# A nanobody interface with ribosomal protein eS17

The target is the small ribosomal subunit protein eS17 from Heimdallarchaeum.

Target sequence: MGNVRTSQIKKLAKQIVRDFHDQLNLDFQNNKHVVEQVCSPMTKHMRNRIAGYVTRIMRKFQDKTIQVLEEL

Starting nanobody, numbered sequentially along the chain: QVQLQESGGGLVQPGGSLRLSCAASGLIDRPLFMGWFRQAPGKEREFVAMIFRQVGFTDYADSVKGRFTISRDNGKNTVYLQMDSLKPEDTAVYYCAAKTLVGRTKGGIIFEKSWGQGTQVTVSS

Computed backbone of the complex, before any changes:
């Protein structure tokens, strides 16, 4: 079974990282506030899911699993 | 100046359908977000649906999931709200909203949020 909703969340999170990486870091609370700024009036549940994935992407940059934005 | 124009409101019987349209003019590049809110008399304005036009991501209030569908027009700054299985509690003024990136500073992101003037949807026998 396809996971369309998760794919949509990943697509948006990747776009947010591409567009706003200069505002993002490894702190979930910081990234949650950035996602809220960008994605308001999104539901809080969905905002938190996107912020979680954004934070995961940022950690991949720190641990060098991803080194450049083009790998997203 | 960004201007939003809603259309498609009206009177419909319970179980009926309506399709709202929102056309944006005066936008310079790409709206980050377009969406719909509604306000019934004596109540606060509440979120209905949103779409991120570039990636097509959508989100819906629980009260309308499965009944309402937001969509976008390719090549235009226009979004639609298809409202099916309408109920009397859907009666409200429906407002289109748009959020556009207008600037960026070293410490922040600057958005402009714009609202339409509203279109009445009345669901009654």
């Amino acid at each position: 079974m396809g996971n369309v909703r998760t794919s949509q969340i990943k697509k948006l999170a990747k776009q947010i990282v591409r567009d706003f990486h200069d505002q993002l870091n490894l702190d979930f609370q910081n990234n949650k506030h950035v996602v809220e700024q960008v994605c308001s009036p999104m539901t809080k549940h969905m905002r938190n899911r996107i912020a979680g994935y954004v934070t995961r992407i940022m950690r991949k940059f720190q641990d060098k699993t991803i080194q450049v934005l083009e790998e997203l | 100046q960004v201007q939003l124009q809603e259309s498609g409101g009206g009177l419909v019987q319970p179980g009926g359908s309506l399709r709202l349209s929102c056309a944006a003019s005066g936008l310079i590049d790409r709206p980050l977000f377009m969406g719909w809110f509604r306000q019934a008399p004596g109540k606060e304005r509440e979120f209905v649906a949103m779409i991120f036009r570039q990636v097509g991501f959508t989100d819906y209030a629980d009260s309308v999931k499965g009944r309402f569908t937001i969509s976008r027009d390719n090549g235009k700054n226009t979004v639609y709200l298809q409202m099916d299985s309408l109920k009397p509690e859907d009666t409200a003024v429906y407002y289109c909203a748009a959020k556009t990136l207008v600037g960026r500073t070293k410490g922040g992101i600057i958005f402009e949020k714009s609202w339409g003037q509203g279109t009445q949807v009345t669901v009654s026998s």

All structures and outcomes are computed rather than measured, with each change in binding reflecting how a structure prediction model rates that variant's interface.

## The CDR3 side of the interface

The first candidate changes K to L at position 99, in the binder's CDR3, and scores below the starting design, which remains the incumbent. K99 hydrogen bonds to the target backbone at Q37 and S40, where a helix gives way to a loop. Leucine has no side-chain donor to offer these groups, a plausible reason for the decline, although the model cannot place this candidate reliably.

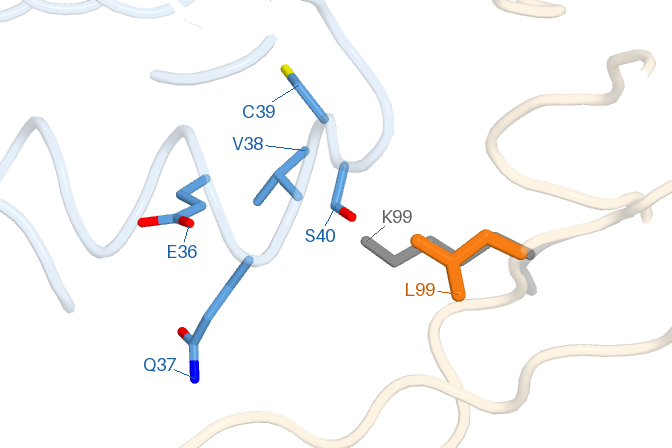
K to L at position 99, overlaid on the earlier design's pose near target Q37 to S40, with the old side chain gray, the new one orange and target residues blue. In every panel, a dashed line is a polar contact in that particular model; a bond that most other predictions lack is treated as absent in the text.

With I to R at position 109, also in CDR3, the modelled interaction gets much weaker. The incumbent's I109 rests against target F20 and Q23, while the candidate's pose is uncertain. A long, charged side chain is probably a poor substitute for a compact hydrocarbon beside the F20 ring.

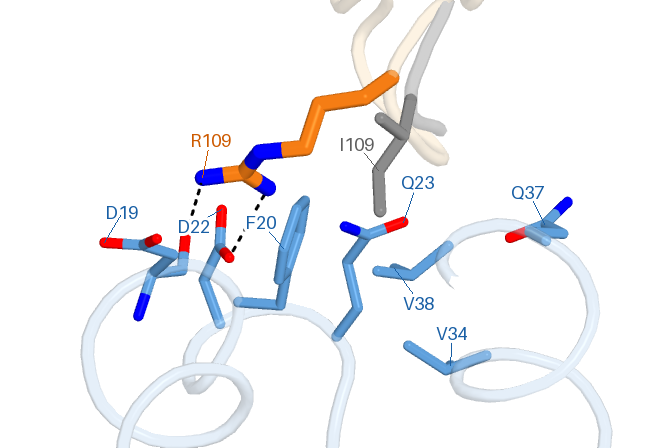
I to R at position 109, with target F20, Q23, V34 and V38.

Changing G to F at position 107 leaves the prediction about level, and the incumbent stands. This CDR3 glycine only grazes target Q23, and the phenylalanine finds no consistent partner, so its added surface appears to go unused.

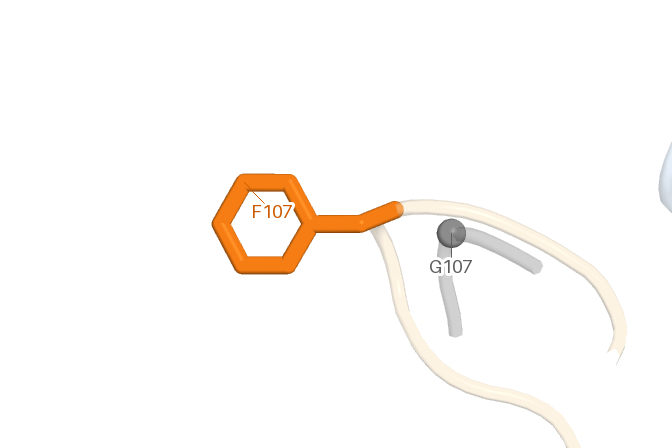
G to F at position 107, with no target residue close enough to be drawn.

## The target loop from S40 to T43 and its surroundings

The mutation M to L at position 50, in CDR2, scores about the same as the incumbent and is not retained. Both side chains lie against target P41 and M42. This nonpolar patch seems equally well served by a flexible methionine or a branched leucine.

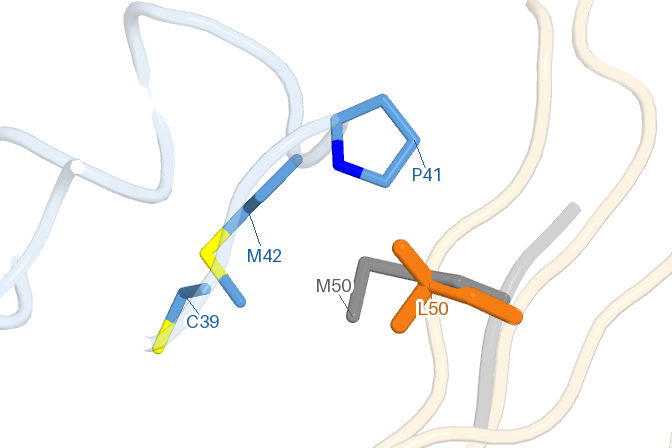
M to L at position 50, beside target C39, P41 and M42.

A candidate combining F to Y at position 57 with D to F at position 59, both in CDR2, comes out behind in the prediction. In the incumbent, F57 contacts target R5, Q8, I9, L12, M42, M46 and I50. D59 forms a salt bridge with R5, hydrogen bonds to the side chain and backbone of T43, and touches M46. Phenylalanine cannot reproduce those polar bonds, and tyrosine brings a hydroxyl into largely nonpolar surroundings. Either could be costly, but the mutations are not separated and the candidate's placement is unreliable.

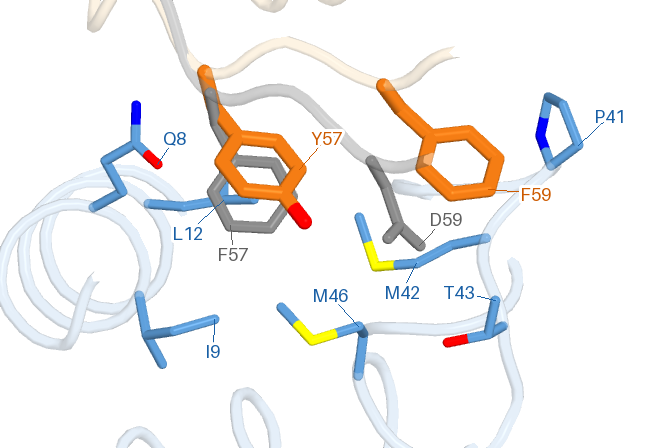
F to Y at position 57 and D to F at position 59, near target L12, M42, T43 and M46.

When the mutation is K to Y at position 99, the modelled interaction gets weaker, and lysine stays. No dependable pose emerges. Tyrosine can donate a hydrogen bond, but its rigid, uncharged side chain may be unable to address the target backbone at Q37 and S40 as a flexible lysine does.

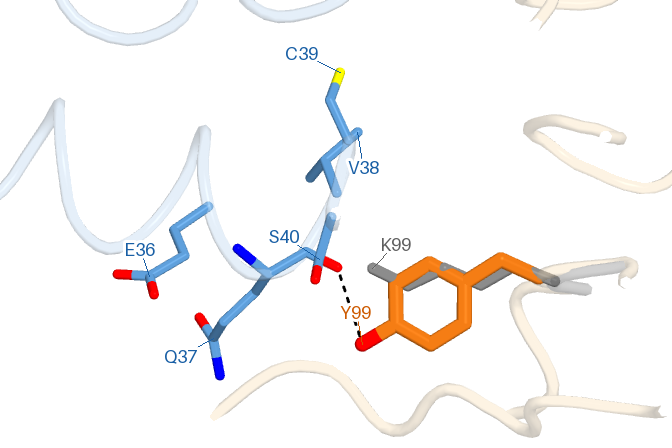
K to Y at position 99, beside target E36 to S40.

Pairing T to D at position 58 with G to D at position 108 gives no appreciable change in score, and neither is carried forward. In CDR2, D58 keeps the backbone hydrogen bond to target R5 and adds a salt bridge with it. In CDR3, D108 only brushes Q23 and Q37. Meanwhile, binder D59 loses its hydrogen bonds to T43 and its contact with M46, so the gain and the losses may cancel.

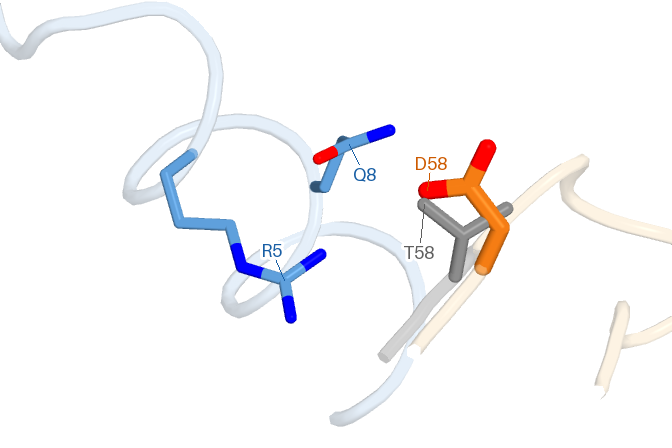
T to D at position 58, with target R5 and Q8.

## The surface around C39 and F20

Changing F to N at position 33, in CDR1, scores above the incumbent, and this candidate takes its place. F33 lies against target P41, whereas N33 hydrogen bonds to the backbone of C39 and S40. The exposed main chain of this segment apparently gains more from a polar partner than the proline does from an aromatic neighbor.

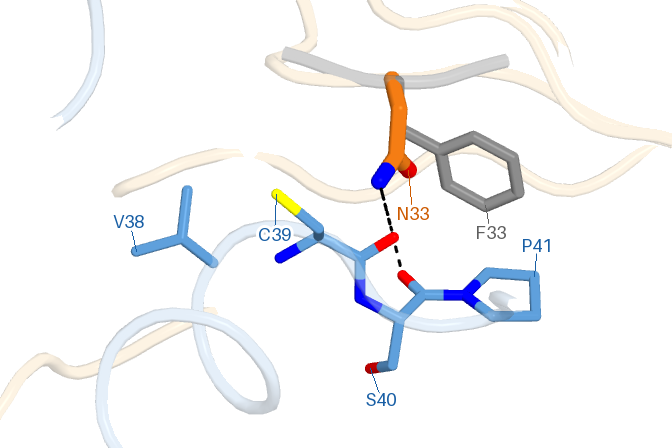
F to N at position 33, beside target V38, C39, S40 and P41.

The candidate with W in place of F at position 52, in CDR2, comes out behind in the prediction and is set aside. Tryptophan meets the same target residues as phenylalanine: L12, V38 and C39. However, binder V55 loses contact with Q15, suggesting that the larger ring disturbs the loop without reaching any new partner.

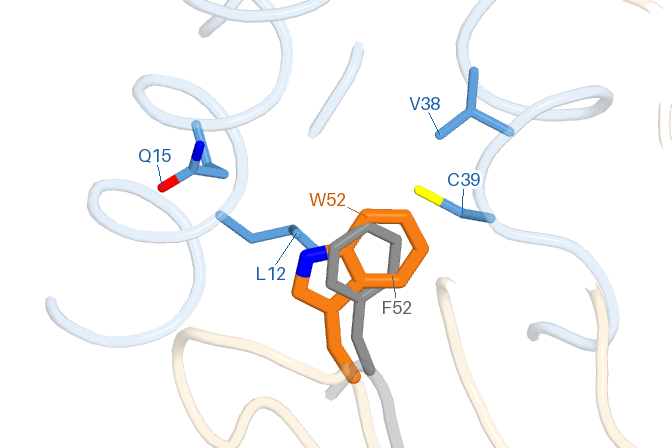
F to W at position 52, among target L12, Q15, V38 and C39.

With I to L at position 109, the modelled interaction gets stronger, and the candidate becomes the incumbent. Leucine keeps the contacts with target F20 and Q23, and binder L32 now reaches V38. Moving the branch point farther from the backbone may let the surfaces settle together better. Taken with the arginine candidate, this suggests a nonpolar site that is sensitive to shape.

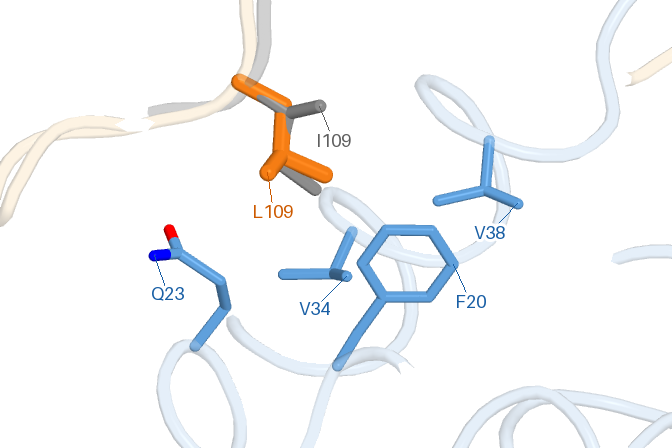
I to L at position 109, with target F20, Q23, V34 and V38.

Two CDR3 mutations together, K to F at position 99 and R to H at position 104, score far below the incumbent. By this stage, K99 hydrogen bonds to the target backbone at Q37, V38 and S40, and to the S40 side chain. R104 bonds to the D19 backbone, leans against F20 and forms a salt bridge with D22. Phenylalanine offers no side-chain donor, and histidine is shorter than arginine and usually neutral. Both sets of polar contacts are therefore at risk, but the pose is uncertain and the decline cannot be divided between the mutations.

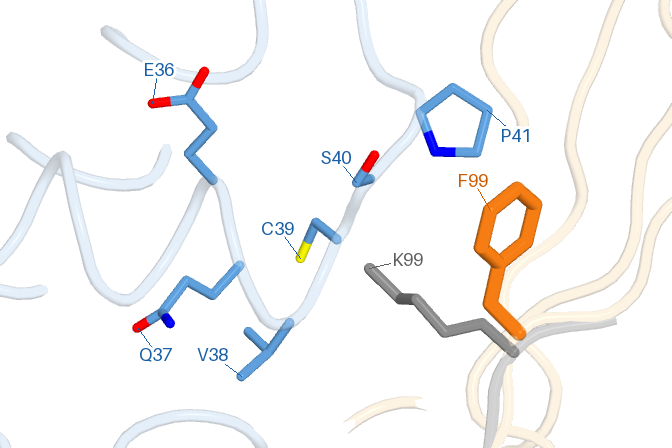
K to F at position 99, beside target E36 to P41.

For G to L at position 108, the prediction is essentially unchanged, so glycine remains. Either residue only skims target Q23, and the contact between binder L32 and target V38 disappears in the candidate. This position seems too peripheral to benefit from a hydrophobic side chain.

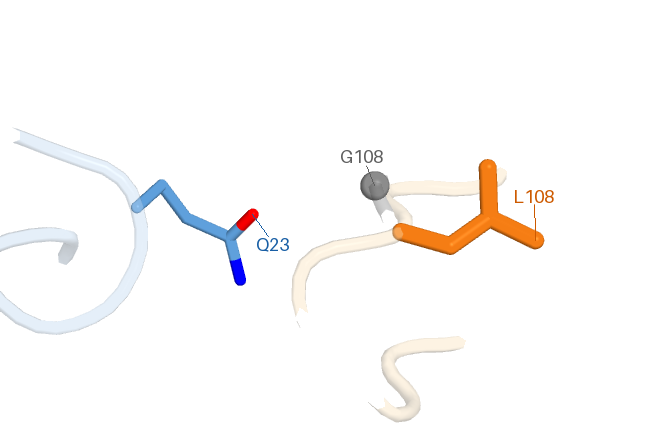
G to L at position 108, next to target Q23.

The mutation N to R at position 33 comes out behind in the prediction and is dropped. The incumbent's N33 now bonds to the target backbone at V38, C39 and S40, of which arginine retains only S40. Contacts also vanish between binder L32 and target V38, M50 and P41, and D59 and T43. Arginine may be too long to fit here without displacing its neighbors.

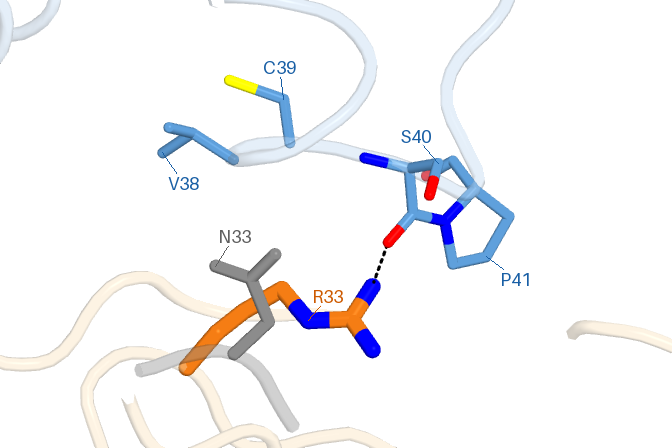
N to R at position 33, beside target V38 to P41.

A candidate carrying N to H at position 33 scores above the incumbent and replaces it. Histidine keeps the hydrogen bonds to the target backbone at V38 and S40 and sets its ring against C39. The gain comes despite lost contacts between binder M50 and target P41, F52 and V38, and K99 and the V38 backbone. A compact polar ring plausibly combines the hydrogen bonding of asparagine with some of the packing surface of phenylalanine.

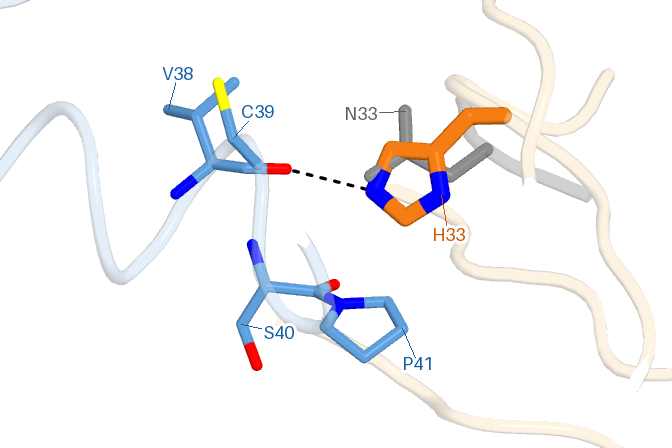
N to H at position 33, beside target V38 to P41.

## The Q8 to F20 helix and the segment facing it

With Q to K at position 54 and F to V at position 57, both in CDR2, the modelled interaction gets stronger, and the pair enters the incumbent. Q54 makes only marginal contact with target Q15, whereas K54 forms a salt bridge with D19. V57 gives up much of the phenylalanine's reach, retaining Q8 and L12. Elsewhere, binder M50 regains P41 and F52 reaches M42, although framework K65 approaches the like-charged target R5. The salt bridge and a reseating of the loop may both help, but neither mutation is tested alone.

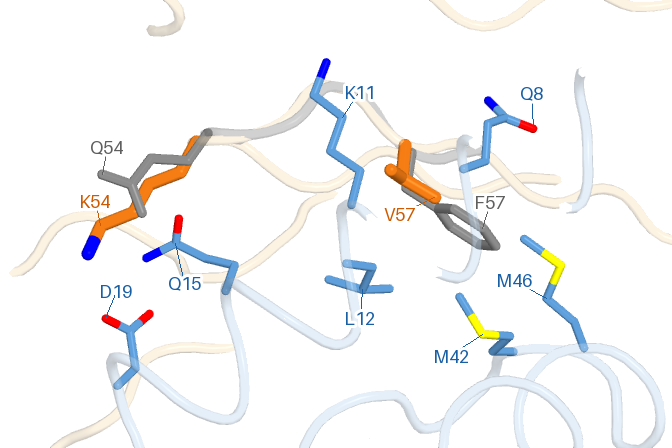
F to V at position 57 and Q to K at position 54, with target Q8, L12, Q15 and D19.

Changing L to M at position 32, in CDR1, scores level with the incumbent and is not kept. L32 has no persistent target contact at this stage, while methionine reaches F20 and V38. The contacts do not explain why this extra packing brings no gain.

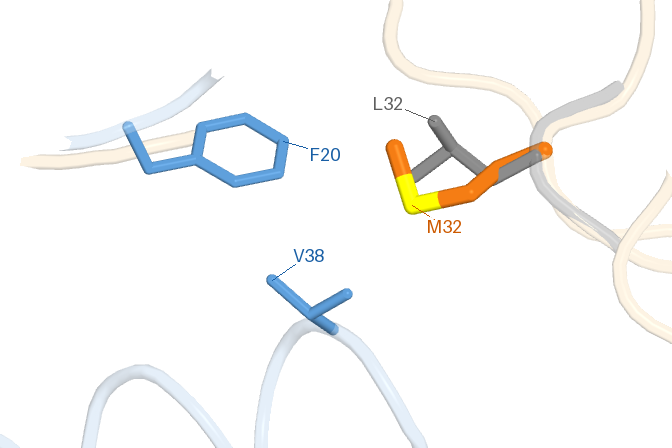
L to M at position 32, with target F20 and V38.

The candidate with G to P at position 56, in CDR2, comes out neither ahead nor behind in the prediction, and glycine stays. G56 has no stable partner, and proline only lightly meets target Q8. Binder K54 gains contact with Q15 while V55 loses its packing against K11, which looks like an even exchange.

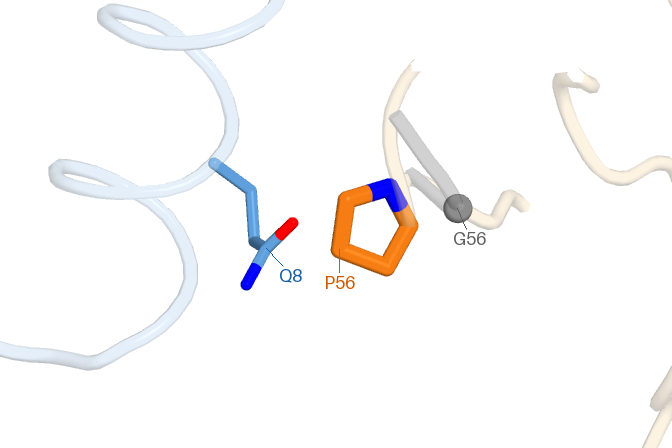
G to P at position 56, near target Q8.

With K to R at position 99, in CDR3, the modelled interaction holds about steady, and the incumbent is retained. Arginine preserves the hydrogen bond to the target's Q37 backbone and rests against S40 instead of bonding to it. Since leucine and tyrosine each score below lysine, the site appears to prefer a long, flexible, positively charged donor.

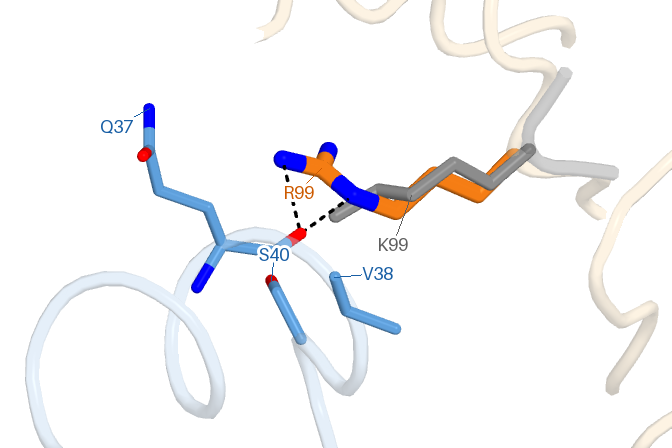
K to R at position 99, with target Q37, V38 and S40.

## The complete interface

The best design overall carries F to H at position 33, Q to K at position 54, F to V at position 57 and I to L at position 109. It scores far above the starting nanobody, and its interface is predicted with confidence.

Final sequence: QVQLQESGGGLVQPGGSLRLSCAASGLIDRPLHMGWFRQAPGKEREFVAMIFRKVGVTDYADSVKGRFTISRDNGKNTVYLQMDSLKPEDTAVYYCAAKTLVGRTKGGLIFEKSWGQGTQVTVSS

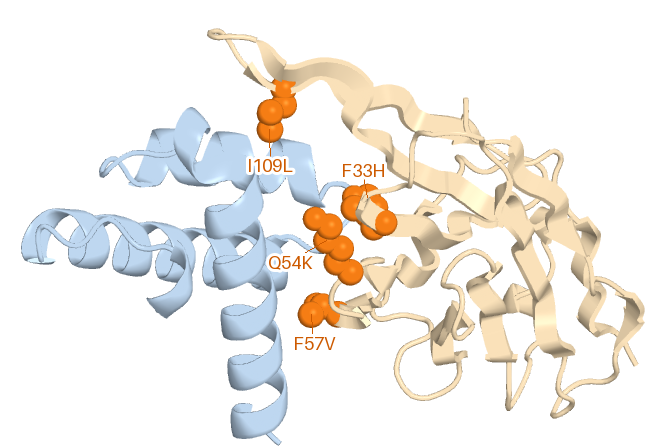
The final complex, with the target pale blue, the binder pale orange and the side chains that differ from the start as orange spheres.

The predictions favor a binder that supplies hydrogen bonds to the target backbone from Q37 to S40. Binder position 33 does best with a compact polar residue, histidine ahead of asparagine, and position 99 with lysine or arginine. In the final model, K54 and R104 form salt bridges with target D19 and D22, and D59 bonds to T43, although these positions are varied only alongside others.

Around these polar contacts, the predictions favor well-fitted hydrophobic side chains: leucine at binder position 109 against target F20, phenylalanine at 52 against L12, C39 and M42, and methionine or leucine at 50 against P41 and M42. Valine suffices at 57 when accompanied by K54. The unvaried binder residues F37 and F47 cover P41, and F111 covers Q37 and V38.

The predictions disfavor arginine at binder positions 33 and 109, tryptophan at 52, and leucine or tyrosine at 99, as well as the pairings of Y57 with F59 and F99 with H104. The larger side chains tried at positions 56, 107 and 108, along the margins of the interface, bring no predicted benefit.